# Mutating a nanobody against a Streptomyces lipocalin-family protein

The target is a lipocalin/fatty-acid binding family protein from Streptomyces microflavus.

Target sequence: MSSLVGKYELLTDPGDQAYDQLLQAMGVSEAQREAGRLVVPSVEISAAGDQWSVKTLSDLLNEESLFTPGVKTPTQLSDVDVVSLFTIESGNKLVQRFTTAGQEGKVVFETTADGMTTVLAFQGKVAVRKYKRVA

Starting nanobody, numbered sequentially along the chain: QVQLQESGGGLVQAGGSLRLSCAASGSTANIYSRGWYRQAPGKQRELVAHSNRHGITNYADSVKGRFTISRDNAKNTVYLQMNSLKPEDTAVYYCNAAQPLIPTVHLYYWGQGTQVTVSS

Computed backbone of the complex, before any changes:
């Protein structure tokens, strides 16, 4: 059973139609979706005691999201507040439950020895992304 | 939504300097990553310089020591100071930004680009 901690590179087409439609449902404009279709990120998950990190890396981005499992993490993004609650449901499964503009959604990160699958769910739409483990 | 506007490009002699600016407008709260990329004819767009929200910078090896990225968060503007310019720096320069949609899902923005031409 592989741990969440690791480095993962995206295998799924960044322009995948399910992901695009989900971003549209979240209010992301066509121009913003177009800009993101060329971004092939990697994800690094790490932990130090109770503090966890999900770092997103690409040519366009080197940003880190810090959280403590079980503790609500508010962030003001643009003109709305986003609240996330991260839980570790097993050594290989991380769940982020979020609320944005009064609407609920979920991101599930699930790992194996070979990779990671993320499932983003919002307003009845689901997008799956697959990554390979590189460390 | 966020809009990015580049300025400061132009024609310059080798050894000269230019300063590019990229102003962000619109819903600019929590814009995290700002950066500059360039694309020469027939080449892929490549990273030049990037600055995260904490001021940590990253530069392409070809520009280290010559280019400096800086930010003015009060004006929502990022700058690229380009010194000791070489003909191989000739390209269209694009600024970019990233902003979280939620903490683990990000939005990306590109400007329309500004031409930099370095003559020998």
């Amino acid at each position: 059973m592989s741990s969440l901690v690791g480095k993962y590179e995206l295998l799924t087409d960044p322009g995948d139609q399910a992901y695009d439609q989900l971003l549209q449902a979240m209010g992301v404009s066509e121009a913003q979706r177009e800009a993101g279709r060329l971004v092939v990120p990697s994800v690094e998950i790490s932990a130090a005691g109770d503090q966890w990190s999900v770092k997103t890396l690409s040519d366009l981005l080197n940003e880190e999201s810090l959280f403590t499992p079980g503790v609500k993490t508010p962030t003001q993004l643009s003109d709305v507040d986003v609240v996330s609650l991260f839980t570790i449901e097993s050594g290989n499964k991380l769940v982020q439950r979020f609320t944005t503009a009064g609407q609920e959604g979920k991101v599930v990160f699930e790992t194996t020895a070979d990779g990671m699958t993320t499932v983003l769910a919002f307003q009845g739409k689901v997008a799956v992304r697959k990554y390979k483990r590189v460390a | 939504q966020v809009q990015l506007q580049e300025s400061g490009g132009g024609l310059v002699q080798a050894g000269g300097s230019l300063r590019l600016s990229c102003a962000a407008s619109g819903s600019t709260a929590n814009i995290y990553s700002r950066g500059w990329y360039r694309q020469a004819p027939g080449k892929q767009r490549e990273l030049v310089a990037h600055s995260n929200r904490h001021g940590i910078t990253n530069y392409a090896d070809s520009v280290k020591g010559r280019f400096t990225i800086s930010r003015d968060n009060a004006k929502n503007t990022v700058y690229l100071q380009m010194n000791s310019l070489k003909p191989e720096d000739t390209a269209v320069y694009y600024c970019n930004a990233a902003q979280p949609l939620i903490p683990t899902v990000h939005l990306y923005y590109w400007g329309q680009g500004t031409q930099v031409t370095v003559s020998s």

All structures and outcomes here are computed, not measured, and each mutation is judged at the predicted binding interface.

## 1. Pro103→Met/Tyr108→Phe/Tyr109→Phe

In the nanobody's CDR3 loop, Pro103 makes a backbone hydrogen bond to target Ser65, Tyr108 lies against target Ala35, Gly36, Val39, Leu60 and Leu61, and Tyr109 hydrogen-bonds to target Gln32. The candidate comes out about level in the prediction, so the starting sequence remains the working design.

Met103 reaches target Val54 and several phenylalanines, Phe108 keeps most of its packing, and Phe109 touches Gln32 without bonding. Gains and losses may cancel.

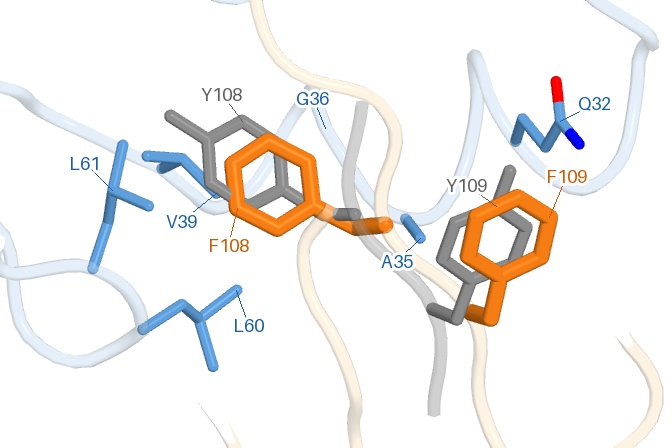
Tyr108→Phe and Tyr109→Phe near target Gln32, Val39 and Leu60, with old side chains gray, new ones orange and target residues blue. These views use one predicted model apiece and draw its polar contacts as dashes; the text counts only contacts that most of the models share.

## 2. Thr104→Gly

CDR3's Thr104 contacts target Val54, Phe86 and Phe109 and hydrogen-bonds to target Gln96. Removing its side chain leaves the prediction essentially unchanged, and the mutation is set aside.

Gly104 only grazes target Tyr19, but binder Ile102 picks up target Met26 and Leu120, which may compensate.

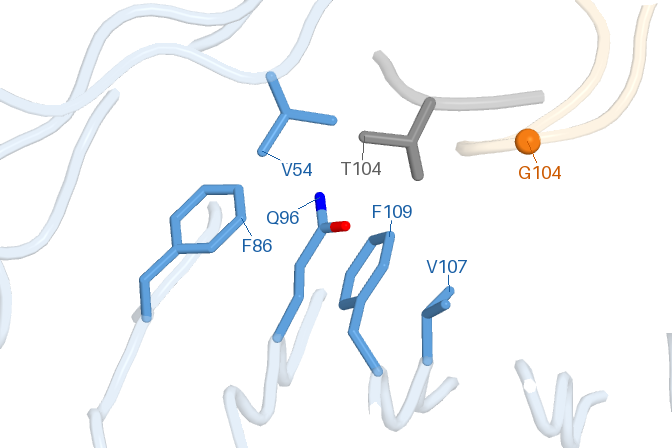
Thr104→Gly with target Val54, Phe86, Gln96 and Phe109.

## 3. Ser33→Ala/Pro100→Glu/Leu101→Glu

Ser33, in CDR1, touches target Leu61 and hydrogen-bonds to target Glu63. In CDR3, Pro100 and Leu101 rest on target Leu77 and Met26. This candidate falls behind and is dropped.

No reliable binding arrangement emerges. Losing a hydroxyl and placing negative charges beside hydrophobic residues could both contribute.

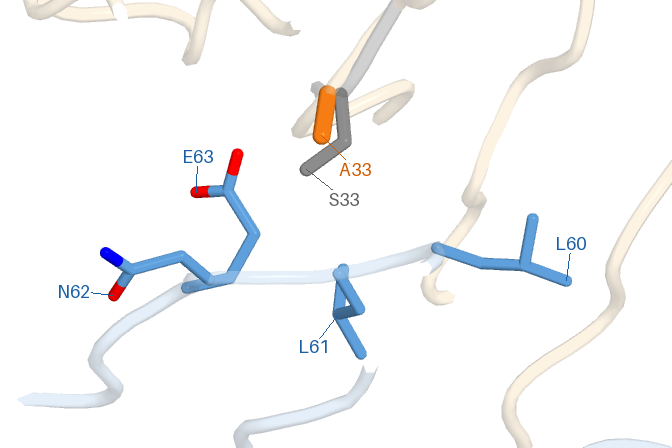
Ser33→Ala near target Leu61 and Glu63, with the variant laid onto the earlier pose.

## 4. His54→Gly/His106→Tyr

His54, in CDR2, has no lasting target contact, while CDR3's His106 touches target Leu61. The pair comes out far ahead in the prediction and becomes the working design.

Tyr106 spreads across target strand residues Thr56, Leu61 and Glu63 and hydrogen-bonds to Ser65. Binder His50 and Asn52 also gain bonds to the target backbone. The larger, hydroxyl-tipped ring is a plausible cause, but Gly54, though still out of contact, may help CDR2 settle.

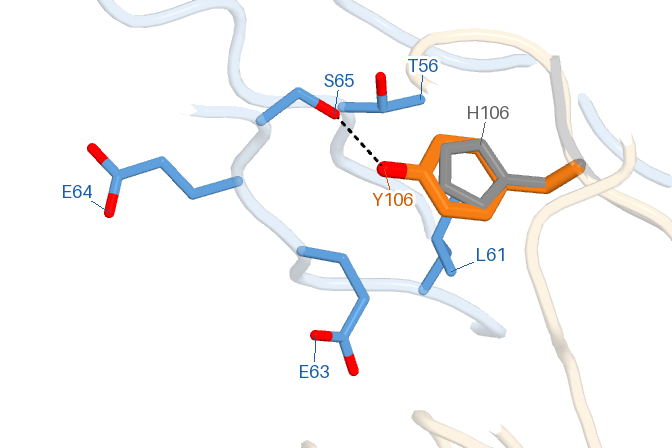
His106→Tyr beside target Thr56, Leu61, Glu63 and Ser65.

## 5. Ile102→Val

Ile102, in CDR3, sits against target Val82 and Phe98. The shorter valine comes out behind, so isoleucine stays.

Val102 keeps both partners and adds target Thr100, so the contacts do not readily explain the setback. It may fill the space less well.

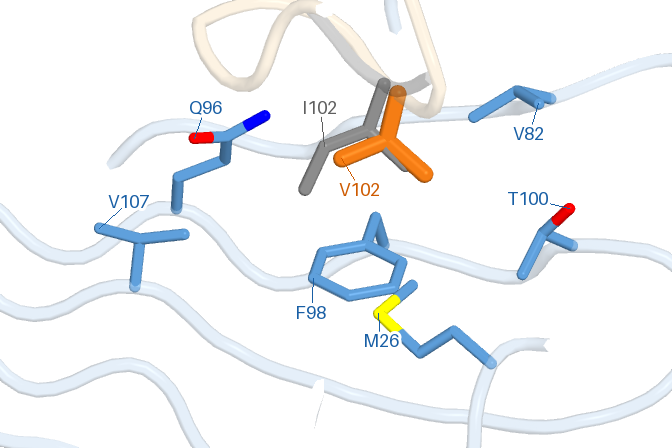
Ile102→Val among target Val82, Phe98 and Thr100.

## 6. Tyr106→Lys

Tyr106 covers target Thr56, Leu61 and Glu63 and bonds to Ser65. With lysine, the prediction falls far behind, and the working design stands.

The model cannot place this binder with confidence. Despite the nearby glutamate, the site seems to favor a flat ring over a flexible, charged chain.

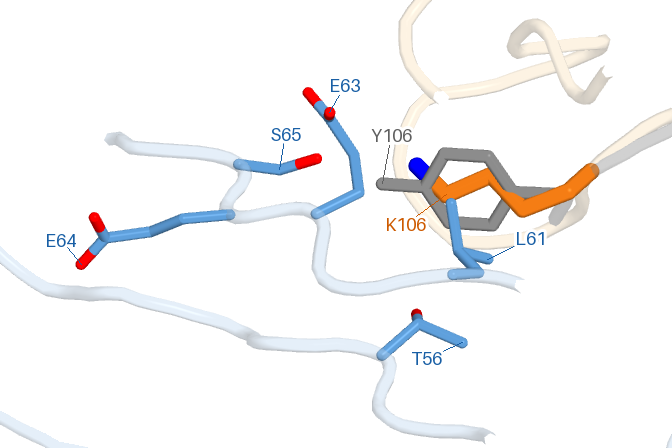
Tyr106→Lys with target Thr56, Leu61, Glu63 and Ser65.

## 7. Asn96→Ser/Tyr108→Arg

In CDR3, Asn96 only brushes target Leu60, while Tyr108 lies between the target's Ala35–Gly36 helix segment and Leu60–Leu61. The candidate lands far behind and is discarded.

Ser96 has no stable partner, Arg108 retains only target Val39, and binder Arg53 loses its salt bridge to target Glu63. A charge probably suits this nonpolar patch poorly, though the serine may share the blame.

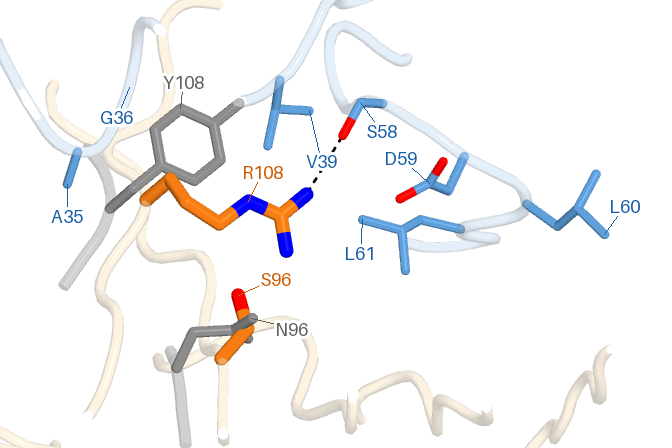
Tyr108→Arg and Asn96→Ser near target Gly36, Val39, Leu60 and Leu61.

## 8. Ser33→Asn

Ser33 still touches target Leu61 and bonds to Glu63. Asparagine comes out ahead and joins the working design.

Asn33 preserves both interactions and adds a hydrogen bond to the backbone of target Asn62, although binder Asn52 loses its own bond there. The longer amide seems well suited to reaching both the strand's backbone and the glutamate.

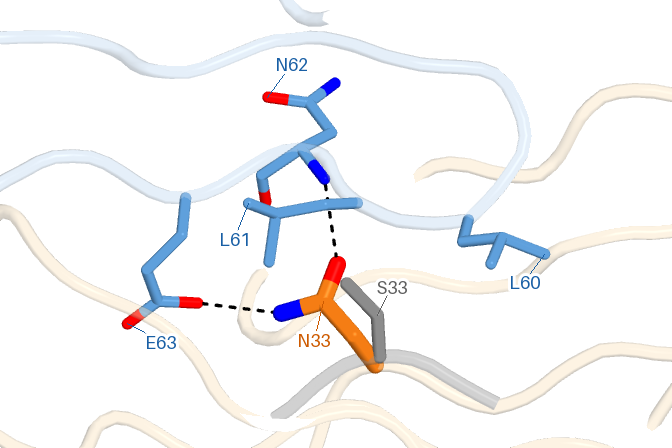
Ser33→Asn beside target Leu61, Asn62 and Glu63.

## 9. Asn30→Gly/Pro100→Arg/Thr104→Gly

CDR1's Asn30 bonds to the backbone of target Gln76 and, like Pro100, touches target Leu77. Thr104 still contacts target Val54, Phe86, Phe109 and Gln96. Together the mutations move ahead in the prediction, and all three are carried forward.

Arg100 keeps Leu77 and hydrogen-bonds to target Ser65, while both glycines make only glancing contact. Thr104→Gly was neutral in an earlier background, so arginine's reach is an appealing explanation, but it is not tested alone.

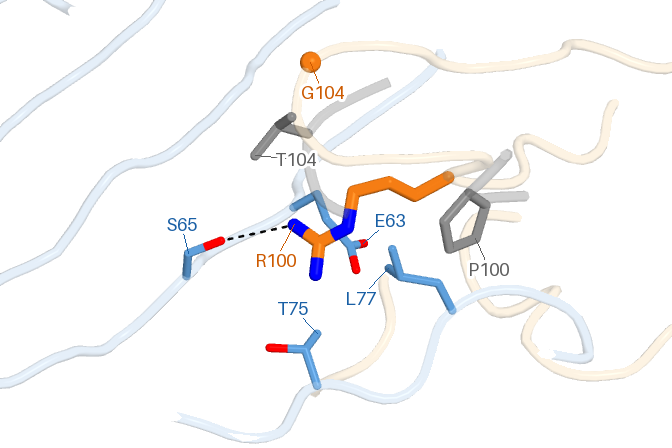
Thr104→Gly and Pro100→Arg with target Glu63, Ser65 and Leu77, the old binder laid onto the new pose.

## 10. Arg53→Ile

Arg53, in CDR2, forms a salt bridge with target Glu63. The candidate comes out behind, and arginine is retained.

Ile53 scarcely reaches target Leu77. Such slight hydrophobic contact probably cannot replace the charge pairing.

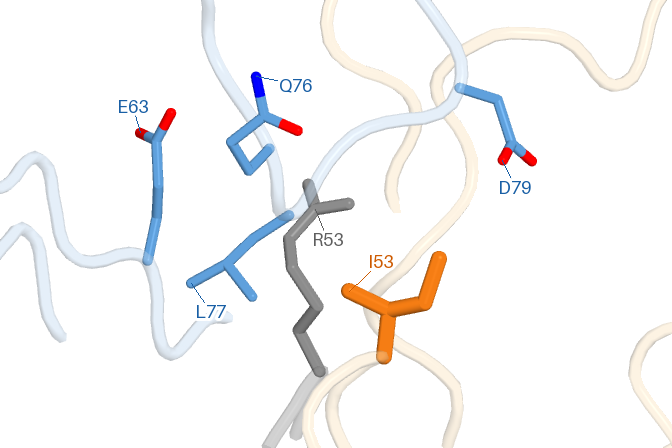
Arg53→Ile near target Glu63 and Leu77.

## 11. Arg53→Ile/Asn58→Tyr

The same replacement of the salt-bridging Arg53 is paired with a mutation at CDR2's Asn58, which has no regular target partner. The combination trails far behind and is not kept.

Ile53 now rests on target Leu77, Tyr58 finds no partner, and binder Asn33 loses its bond to target Glu63. Losing both links to that glutamate may explain the larger drop.

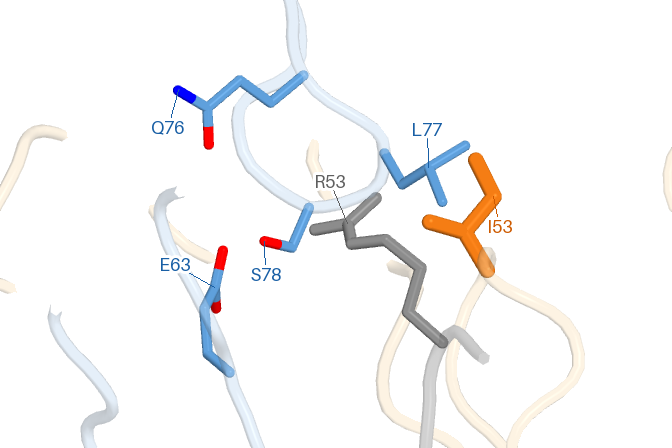
Arg53→Ile with target Glu63, Gln76 and Leu77.

## 12. Gln99→Lys/Arg100→Pro

CDR3's Gln99 touches target Ser78, and Arg100 contacts target Ser65 and Leu77. The prediction puts this candidate behind, leaving the working design unchanged.

Lys99 still touches Ser78. Pro100 keeps Leu77 and makes a backbone bond to Ser78, but the Ser65 bond disappears. This fits a useful role for Arg100, although the lysine could also be costly.

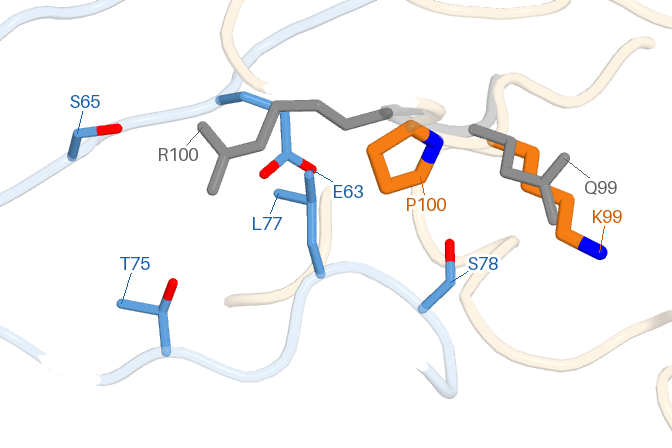
Arg100→Pro and Gln99→Lys near target Ser65, Leu77 and Ser78.

## 13. Gly30→Met/Tyr109→Asn

Gly30 is only just in reach of target Ser78, and Tyr109 leans on target Gln32. This pair comes out ahead and is adopted.

Asn109 hydrogen-bonds to Gln32, a natural pairing of amides. Met30 has no consistent contact, but neighboring Ile31 now touches target Ser78, and binder Tyr106 gains a backbone bond to target Tyr19. Either mutation could be responsible.

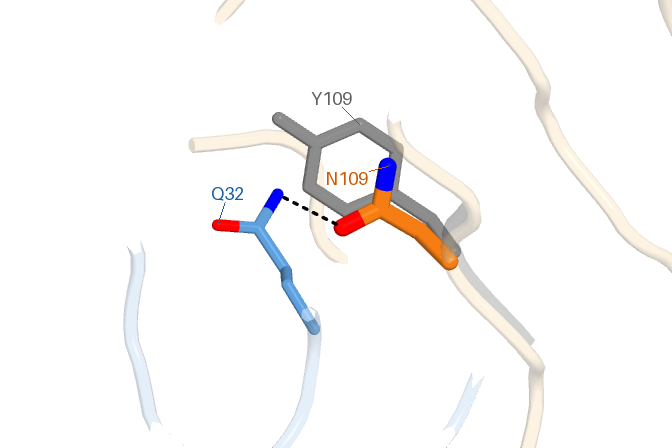
Tyr109→Asn beside target Gln32.

## 14. Tyr108→Gly

Tyr108 now covers target Gly36, Val39 and Leu60. Glycine sends the prediction far behind, so tyrosine stays.

No dependable pose is found. Since phenylalanine was tolerated in candidate 1, the ring probably matters more than its hydroxyl.

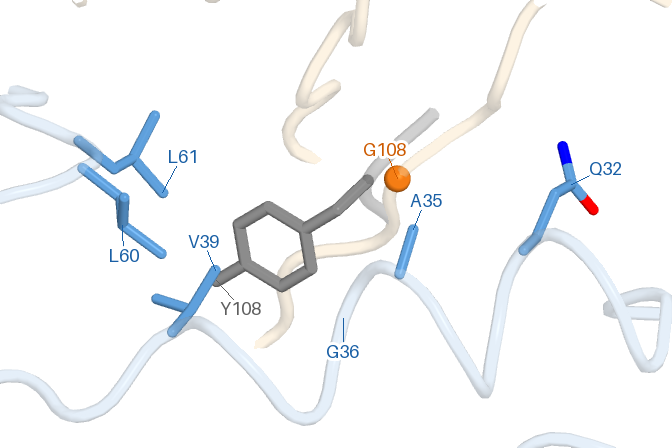
Tyr108→Gly with target Gly36, Val39 and Leu60.

## 15. Asn33→Pro/His50→Trp

Asn33 bonds to target Asn62 and Glu63. CDR2's His50 lies against target Leu60 and Leu61 and bonds to the Leu60 backbone. The candidate ends up far behind and is left out.

Its placement on the target is uncertain. Proline cannot donate hydrogen bonds, and tryptophan may crowd the target backbone, but their effects cannot be separated.

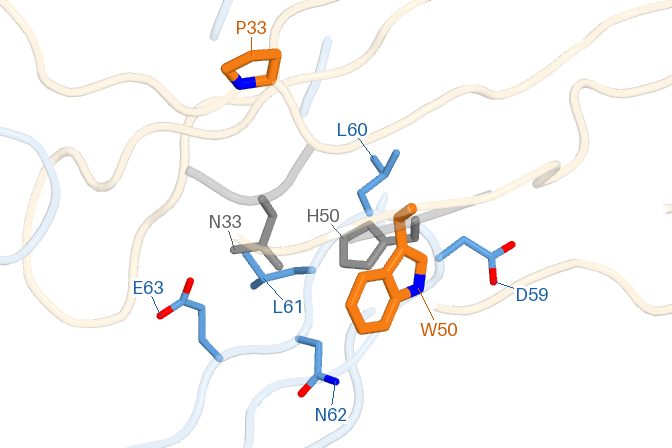
His50→Trp and Asn33→Pro along target Asp59 to Glu63, with the variant laid onto the earlier pose.

## 16. Gly104→Phe/Val105→Thr

In CDR3, Gly104 makes a backbone bond to target Tyr19, and Val105 touches target Leu23. These mutations come out behind, and neither is kept.

Phe104 preserves the bond and adds target Val107 and Phe109, while Thr105 makes only faint contacts. Binder Asn33 and His50 lose their bonds to target Glu63 and Leu60. The bulky ring may shift the binder, or threonine may be too polar for Leu23.

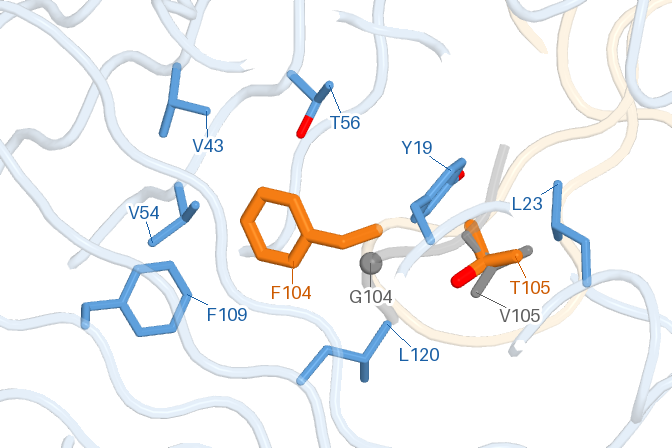
Gly104→Phe and Val105→Thr near target Tyr19, Leu23 and Phe109.

## 17. Asn33→Lys/Leu107→Val/Tyr108→Arg

Asn33 contacts target Leu61 to Glu63, CDR3's Leu107 touches target Val28, and Tyr108 covers target Gly36, Val39 and Leu60. In the prediction this candidate is far behind, and the working design holds.

The binder has no convincing pose. Arginine at 108 again accompanies a large setback, though the other mutations may contribute.

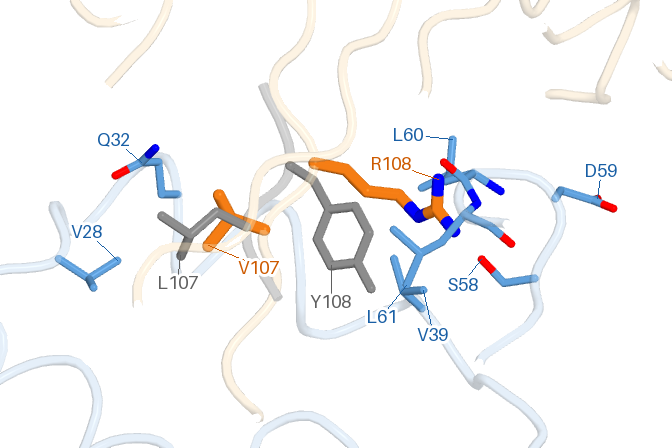
Tyr108→Arg and Leu107→Val near target Val28, Val39 and Leu60, with the variant laid onto the earlier pose.

## The final design

Candidate 13 is the best overall, far ahead of the start in the prediction and with a confidently modelled interface. It carries Asn30→Met/Ser33→Asn/His54→Gly/Pro100→Arg/Thr104→Gly/His106→Tyr/Tyr109→Asn.

Final sequence: QVQLQESGGGLVQAGGSLRLSCAASGSTAMIYNRGWYRQAPGKQRELVAHSNRGGITNYADSVKGRFTISRDNAKNTVYLQMNSLKPEDTAVYYCNAAQRLIPGVYLYNWGQGTQVTVSS

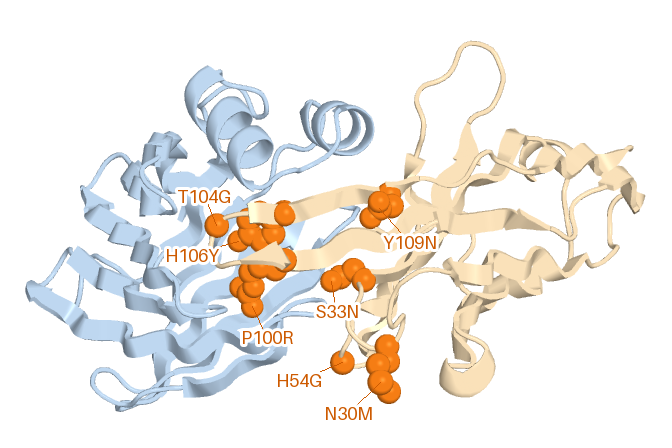
The final complex, with the target pale blue, the binder pale orange and side chains that differ from the start shown as orange spheres.

## What this target wants

The predictions favor aromatic rings at two CDR3 positions: tyrosine at 106, against target Thr56 and Leu61, and tyrosine or perhaps phenylalanine at 108, against target Gly36, Val39 and Leu60. Nearby, hydrophobic Leu101, Ile102 and Val105 meet target Met26, Phe98 and Leu23, with isoleucine preferred to valine at 102. Glycine suffices at 104.

Along the target's Leu60–Ser65 stretch, they favor polar partners. Binder Asn33, His50 and Asn52 bond to the backbone, while Arg53 and Arg100 both form salt bridges with target Glu63 in the final model. Asn109 supplies a hydrogen bond to target Gln32, though its benefit is not isolated.

The clearest things to avoid are lysine at 106, glycine at 108 and trading away the charge at 53. With less certainty, because they come only in combinations, the predictions also disfavor arginine at 108, glutamates at 100 and 101, and alanine, proline or lysine at 33.